The starting design was an 86-residue minibinder that rested its second and third helices against a bacterial plasmid maintenance system killer protein.

Target sequence: MGDKLHIKYRTKKLEKICTNANEAEKKLGKRMAEKLHHRIDEISAAPSVEIMLQFGIGRCHPLKGNRKSQYAVDLLHPYRLVFEKIGNEIQIANIIEIVNYHKKG

Starting binder sequence: SERKRRLLRLAKKLYREQRANYDPDDSDLIIKINTTKKFINAIEKGEITDELIPSVVNILRAHVKRLKMRNPGLDLSEIQEILDAL

Modelled complex:
């Protein structure tokens, strides 16, 4: 059995949306909710963020600047799911936010 | 070696199904097609260790689940049988 990323959520609201299909559909709509939960499944299946990067899972990529330990995967354009990598050998993916990457403020 | 051969067969079958059901307006499927191709290449180059096989299987299982959800009439039983045996 291989290691898996452990998932945590920054807020209870994010946890609800990421783990409950009805709540996600109500807050985000059906298509976004389905995409979000598929990304959560991919993150849960991955052994590390490095594997997600290597194989382009969800178009995973690192964020720059003061968000150096943070990564994004695609949702419905133009939205992304941002998570933080905590740890190296045993890793937690801490879900931080859903962002519209076209917005600056 | 036998597990790696089965994994390669699974990945190639999944790649074929993903391409057969390709929708250019579904960028998520494009991402998954690219990921499956990278797995195939890595397996063929001997870059997937025995320790990584369960993780690759789990990722592919998530992709099969999504493909089935998006294409409910698609017969993925052979792919599922290979997954279950790995």
């Amino acid at each position: 059995m291989g290691d898996k990323l452990h998932i945590k959520y920054r807020t209870k609201k994010l946890e609800k949306i990421c783990t409950n299909a009805n709540e996600a559909e109500k807050k985000l709509g059906k298509r976004m909710a389905e995409k979000l939960h598929h990304r959560i499944d991919e993150i849960s299946a991955a052994p590390s963020v490095e594997i997600m990067l290597q194989f382009g899972i969800g178009r995973c990529h690192p964020l720059k600047g003061n968000r150096k330990s943070q990564y994004a995967v695609d949702l419905l354009h133009p939205y992304r799911l941002v998570f933080e990598k905590i740890g190296n050998e045993i890793q937690i993916a801490n879900i931080i936010e859903i962002v519209n990457y076209h917005k600056k403020g | 070696s036998e597990r790696k051969r089965r994994l390669l067969r699974l990945a190639k079958k999944l790649y074929r199904e993903q391409r057969a059901n390709y929708d250019p307006d579904d960028s998520d499927l494009i991402i998954k097609i690219n990921t499956t191709k990278k797995f195939i290449n890595a397996i063929e180059k001997g870059e997937i260790t025995d320790e990584l096989i369960p993780s690759v299987v789990n990722i592919l299982r998530a992709h099969v689940k999504r493909l089935k959800m998006r294409n409910p009439g698609l017969d993925l039983s052979e792919i599922q049988e290979i997954l279950d045996a790995l």

All structures and binding effects described here were predicted by computation, and none was measured.

On binder helix 2, D28 formed salt bridges with target K35 and R39, I31 lay against target G58 and R59, and T35 hydrogen-bonded to the target backbone. Binder K38, F39 and A42 gathered around target F55. On helix 3, binder L52, S55 and I59 met a largely nonpolar patch comprising target A45, P47, I51 and I57, while binder H63, K65 and R66 reached the target helix bearing E34, H38, D41 and E42. Each round made one binder mutation in the current lead, the best design up to that point.

## Round 1: S55V

S55V appeared strongly detrimental to predicted binding. The serine on helix 3 had sat against target P47, whereas the valine variant could not be placed on the target with confidence. Valine branches close to the backbone and may have been too bulky for so close an approach. The starting design remained the current lead.

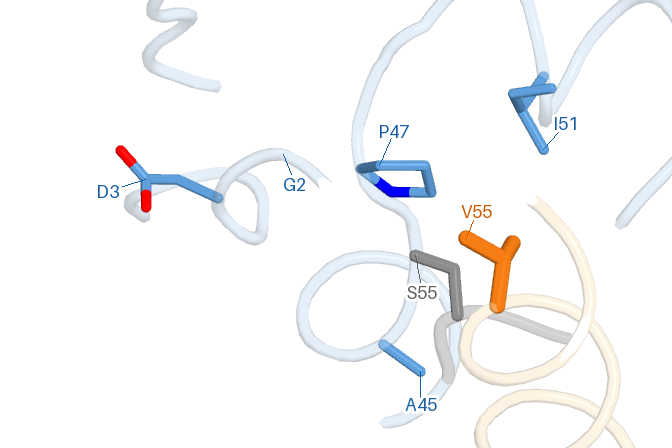
S55V, with the old side chain in gray, the new one in orange, and target G2, D3, A45, P47 and I51 in blue. Dashes in these pictures mark polar contacts in a single prediction; some don't hold up in repeat predictions, and the text doesn't count them.

## Round 2: V56I

V56I appeared to improve modelled binding to the target. Neither valine nor isoleucine at this helix 3 position kept up any contact with the target, so the contacts did not explain the gain. The extra carbon may have improved packing within the binder itself. V56I was carried forward.

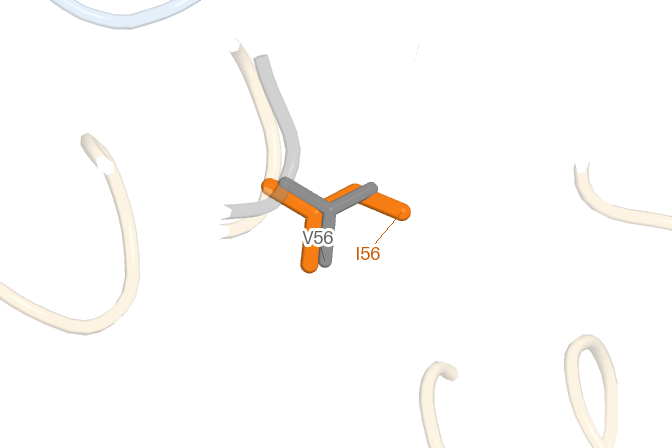
V56I on the binder, with no target residue near enough to be drawn.

## Round 3: T35I

In predicted binding, the T35I variant was severely impaired. The threonine on helix 2 had hydrogen-bonded to the backbone of target F55 and G56. Isoleucine, which has no hydroxyl, merely leaned on target G56 and I57, and binder D28, I31 and R66 also lost some packing. Covering polar backbone groups without offering them a partner was probably costly. The threonine stayed.

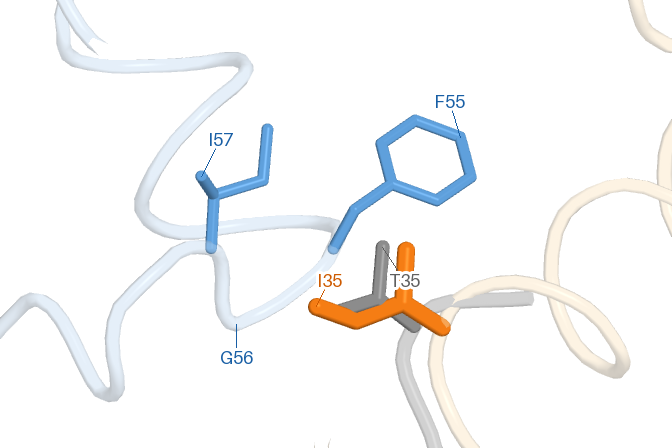
T35I beside target F55, G56 and I57.

## Round 4: I59L

With I59L, the binder's computed grip on the target loosened. The isoleucine on helix 3 had touched target A45, A46 and I57. Leucine kept these neighbors and added target E42, while binder T35 gained packing against target F55 and binder R66 lost its packing against target E34. The wider reach did not help, suggesting that isoleucine's shape suited this patch better. The mutation was dropped.

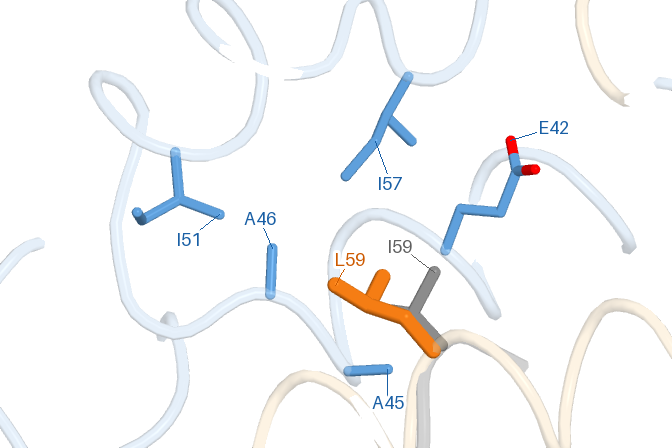
I59L among target E42, A45, A46, I51 and I57.

## Round 5: R66N

R66N was predicted to leave the binder better able to bind the target. In the current lead, this helix 3 arginine lay against target E34 and H38 and formed a salt bridge with the glutamate. Asparagine kept only the histidine contact, and binder I59 lost touch with target A46.

These losses did not account for the gain. Exposed salt bridges are often worth little, however, and a neutral side chain may have been more comfortable near the positive charge of target K35. R66N joined V56I in the current lead.

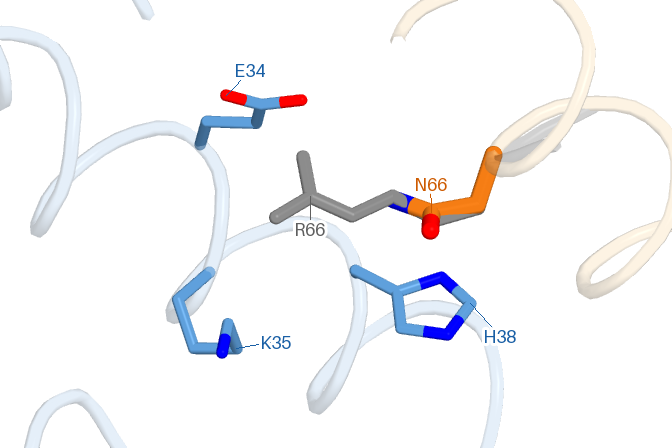
R66N with target E34, K35 and H38.

## Round 6: E81R

Following E81R, the modelled complex showed essentially unchanged binding. This position lay on helix 4, where neither glutamate nor arginine engaged the target consistently. The charge reversal was presumably too remote to matter, and it was not kept.

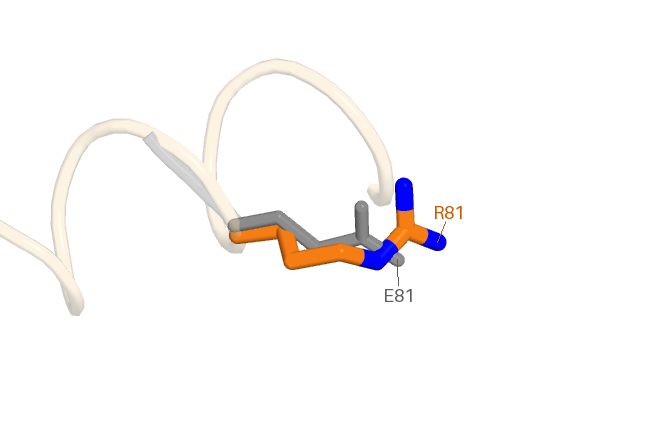
E81R on the binder, with no target residue within drawing range.

## Round 7: A42K

A42K appeared detrimental to computed binding. Both alanine and lysine touched target F55 from helix 2, but in the variant, binder T35 lost its hydrogen bond to the backbone of target G56. The long, charged side chain may have shifted the helix against the target, disturbing a contact two turns away. The alanine was retained.

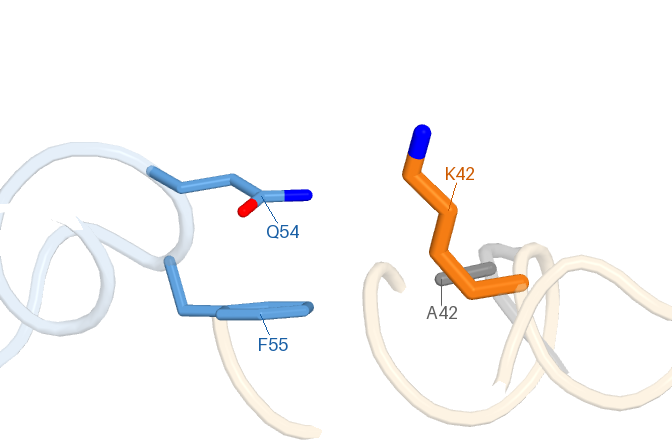
A42K next to target Q54 and F55.

## Round 8: K32L

K32L appeared to have little effect on predicted binding. The lysine on helix 2 had rested on target H38 and hydrogen-bonded to it, but also lay near the like charge of target R39. Leucine only grazed target H38, R39 and E42. Relief from repulsion may have offset the lost hydrogen bond. The current lead stood.

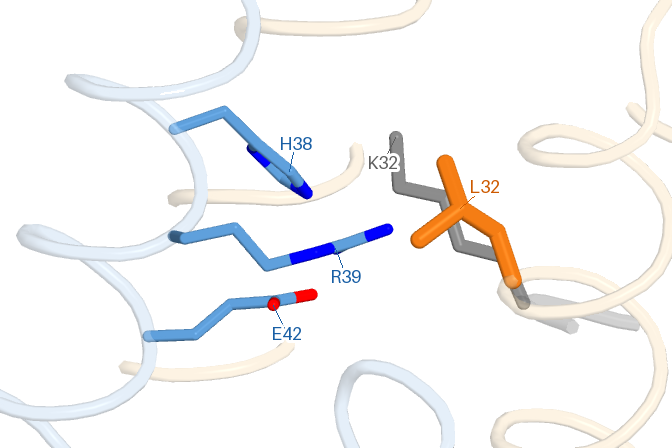
K32L facing target H38, R39 and E42.

## Round 9: K38P

Binding-wise, the K38P variant was predicted to be greatly impaired. Proline still met target F55, as the lysine had, so the contacts offered no explanation. The likelier cause lay in binder helix 2: proline cannot donate a backbone hydrogen bond and tends to kink a helix, and this one also carried T35 and F39. The mutation was discarded.

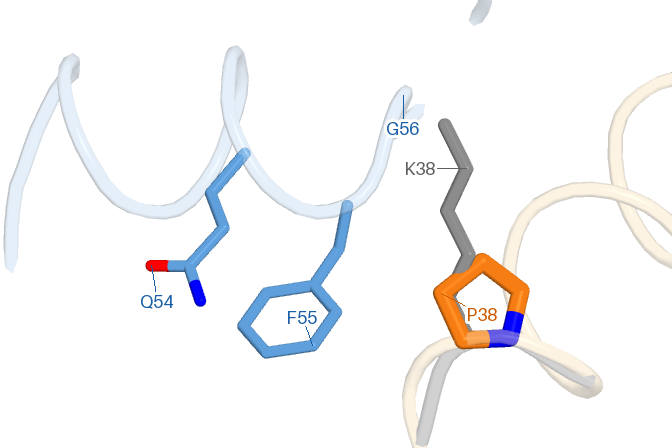
K38P alongside target Q54, F55 and G56.

## Round 10: A62I

The modelled grip of the A62I variant on the target tightened. The alanine on helix 3 had scarcely reached target H38 and D41, whereas isoleucine settled against target D41 and E42. Even acidic residues offer carbon atoms to pack against, and filling this space apparently outweighed the loss of a salt bridge between binder K65 and target D41. A62I was carried forward with V56I and R66N.

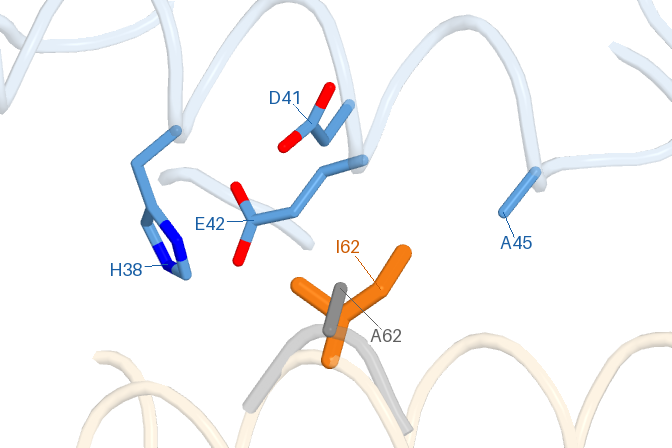
A62I opposite target H38, D41, E42 and A45.

## Round 11: R70L

R70L was predicted to leave the binder about as able to bind the target as before. The arginine on helix 3 had been close to another positive charge, target K35. Leucine removed that pairing but found no lasting contact of its own. The repulsion was perhaps weak and screened by water. The arginine stayed.

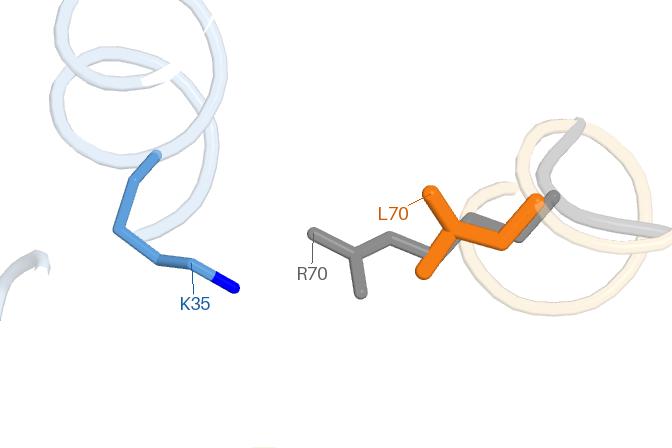
R70L with target K35.

## Round 12: I62V

Following I62V, the complex showed much the same computed binding. Valine preserved the packing of helix 3 against target D41 and E42, and binder I59 regained its contact with target A46. Together with round 10, this suggested that either branched side chain could span a gap that alanine left open. The current lead kept isoleucine.

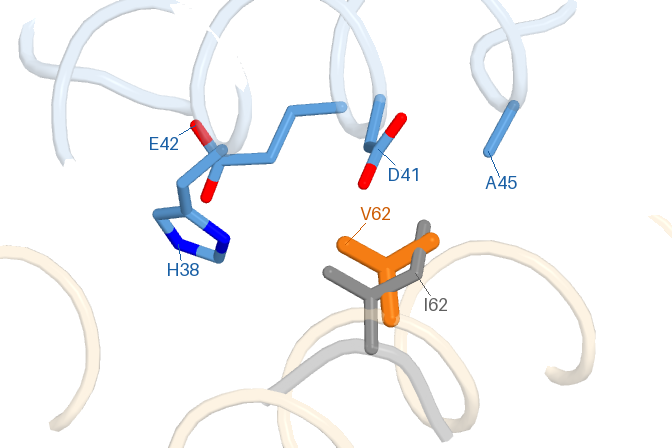
I62V beside target H38, D41, E42 and A45.

## Round 13: N66Q

N66Q appeared inconsequential for predicted binding. Both amides lay against target H38 from helix 3, and the longer glutamine also hydrogen-bonded to it. A surface hydrogen bond replaces bonds to water and restrains a flexible side chain, which may be why it brought no clear gain. Asparagine was retained.

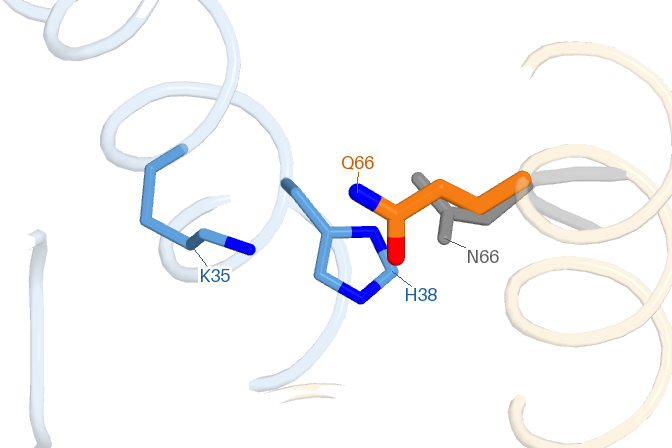
N66Q near target K35 and H38.

## Round 14: L52I

L52I appeared to make no real difference to modelled binding. The leucine on helix 3 had rested against target I51, while isoleucine only brushed target P47 and I51. Binder K32 also came near the like charge of target K35. This position seemed less sensitive to branching than binder position 59, and the mutation was not adopted.

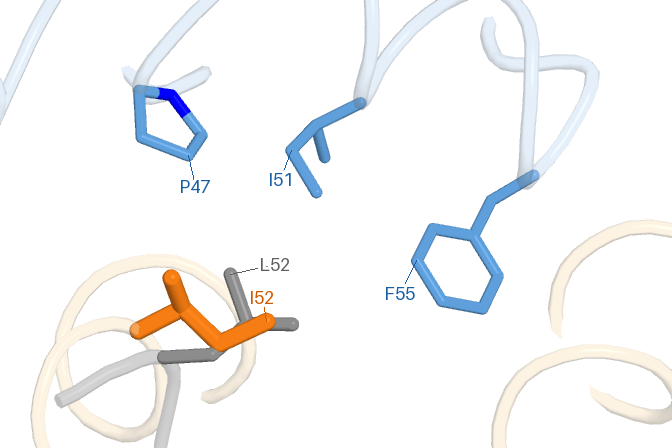
L52I with target P47, I51 and F55.

## Round 15: K38W

In computed binding, the K38W variant was badly impaired. The lysine on helix 2 had touched target F55. Tryptophan reached both target F55 and G56, and binder L52 gained a contact with target P47, so lost contacts could not explain the result. Lysine's slender, flexible chain may have fitted here in a way that neither a bulky ring nor proline could. It stayed in the current lead.

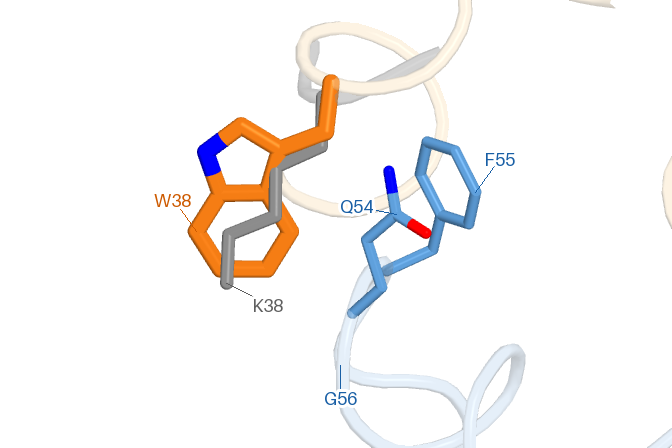
K38W next to target Q54, F55 and G56.

## Round 16: I31M

With I31M, the predicted grip on the target neither tightened nor loosened appreciably. The isoleucine on helix 2 lay against target G58, R59 and D74. Methionine kept these contacts and extended to target R39, while binder D28 lost its packing against target K35. The changes may have cancelled out, and isoleucine was kept.

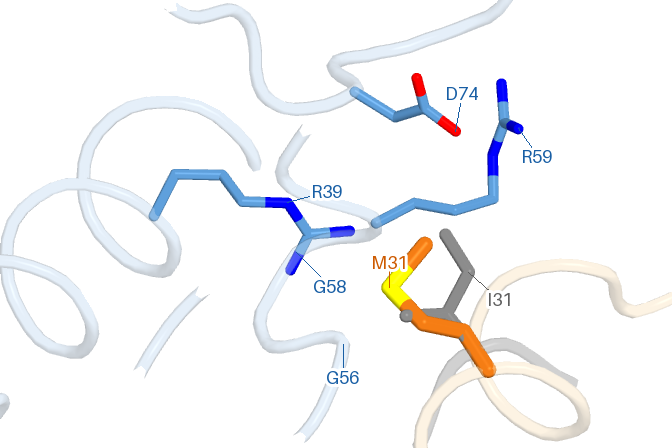
I31M among target R39, G56, G58, R59 and D74.

## Round 17: I59D

I59D was predicted to leave the binder far less able to bind the target. The isoleucine on helix 3 had made a hydrophobic contact with target I57, and with aspartate no reliable bound arrangement emerged. Stripping water from a charged group to place it against a nonpolar patch was probably too costly. The mutation was rejected.

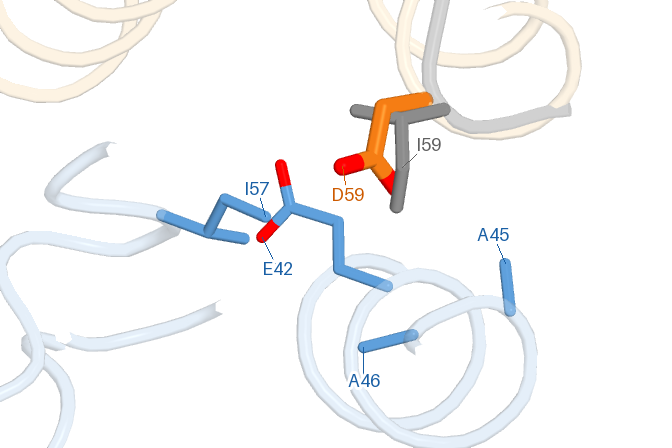
I59D overlaid on the earlier design's pose, with target E42, A45, A46 and I57.

## The resulting design

The best design carried V56I, R66N and A62I, all on helix 3. Its predicted binding was far better than that of the starting design, and its interface was modelled with confidence.

Final binder sequence: SERKRRLLRLAKKLYREQRANYDPDDSDLIIKINTTKKFINAIEKGEITDELIPSIVNILRIHVKNLKMRNPGLDLSEIQEILDAL

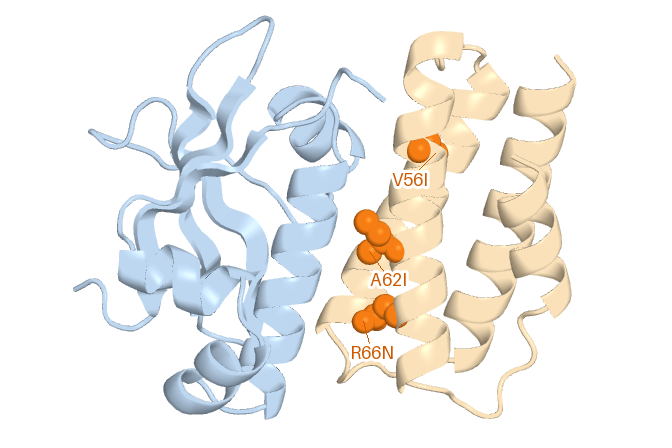
The whole final complex, with the target in pale blue, the binder in pale orange and the side chains that differ from the start as orange spheres.

On binder helix 2, the predictions favored threonine at 35 to hydrogen-bond to the backbone of target F55 and G56, with a flexible lysine at 38 and a small alanine at 42 against target F55. On helix 3, they favored a small serine at 55, isoleucine at 59 against target I57, a branched hydrophobic residue at 62 and a neutral amide at 66 beside target H38. Isoleucine was also preferred at 56, despite making no lasting target contact. Binder D28, F39 and H63 supplied salt bridges, aromatic packing and a hydrogen bond, respectively, but were never varied. Binder positions 31, 32, 52, 70 and 81 each tolerated the one substitution tried.

The changes to avoid, according to the predictions, were trading the hydroxyl at binder position 35 for a hydrophobic group, and placing proline or a bulky ring at 38, a long charged chain at 42, valine at 55, or leucine and especially a negative charge at 59.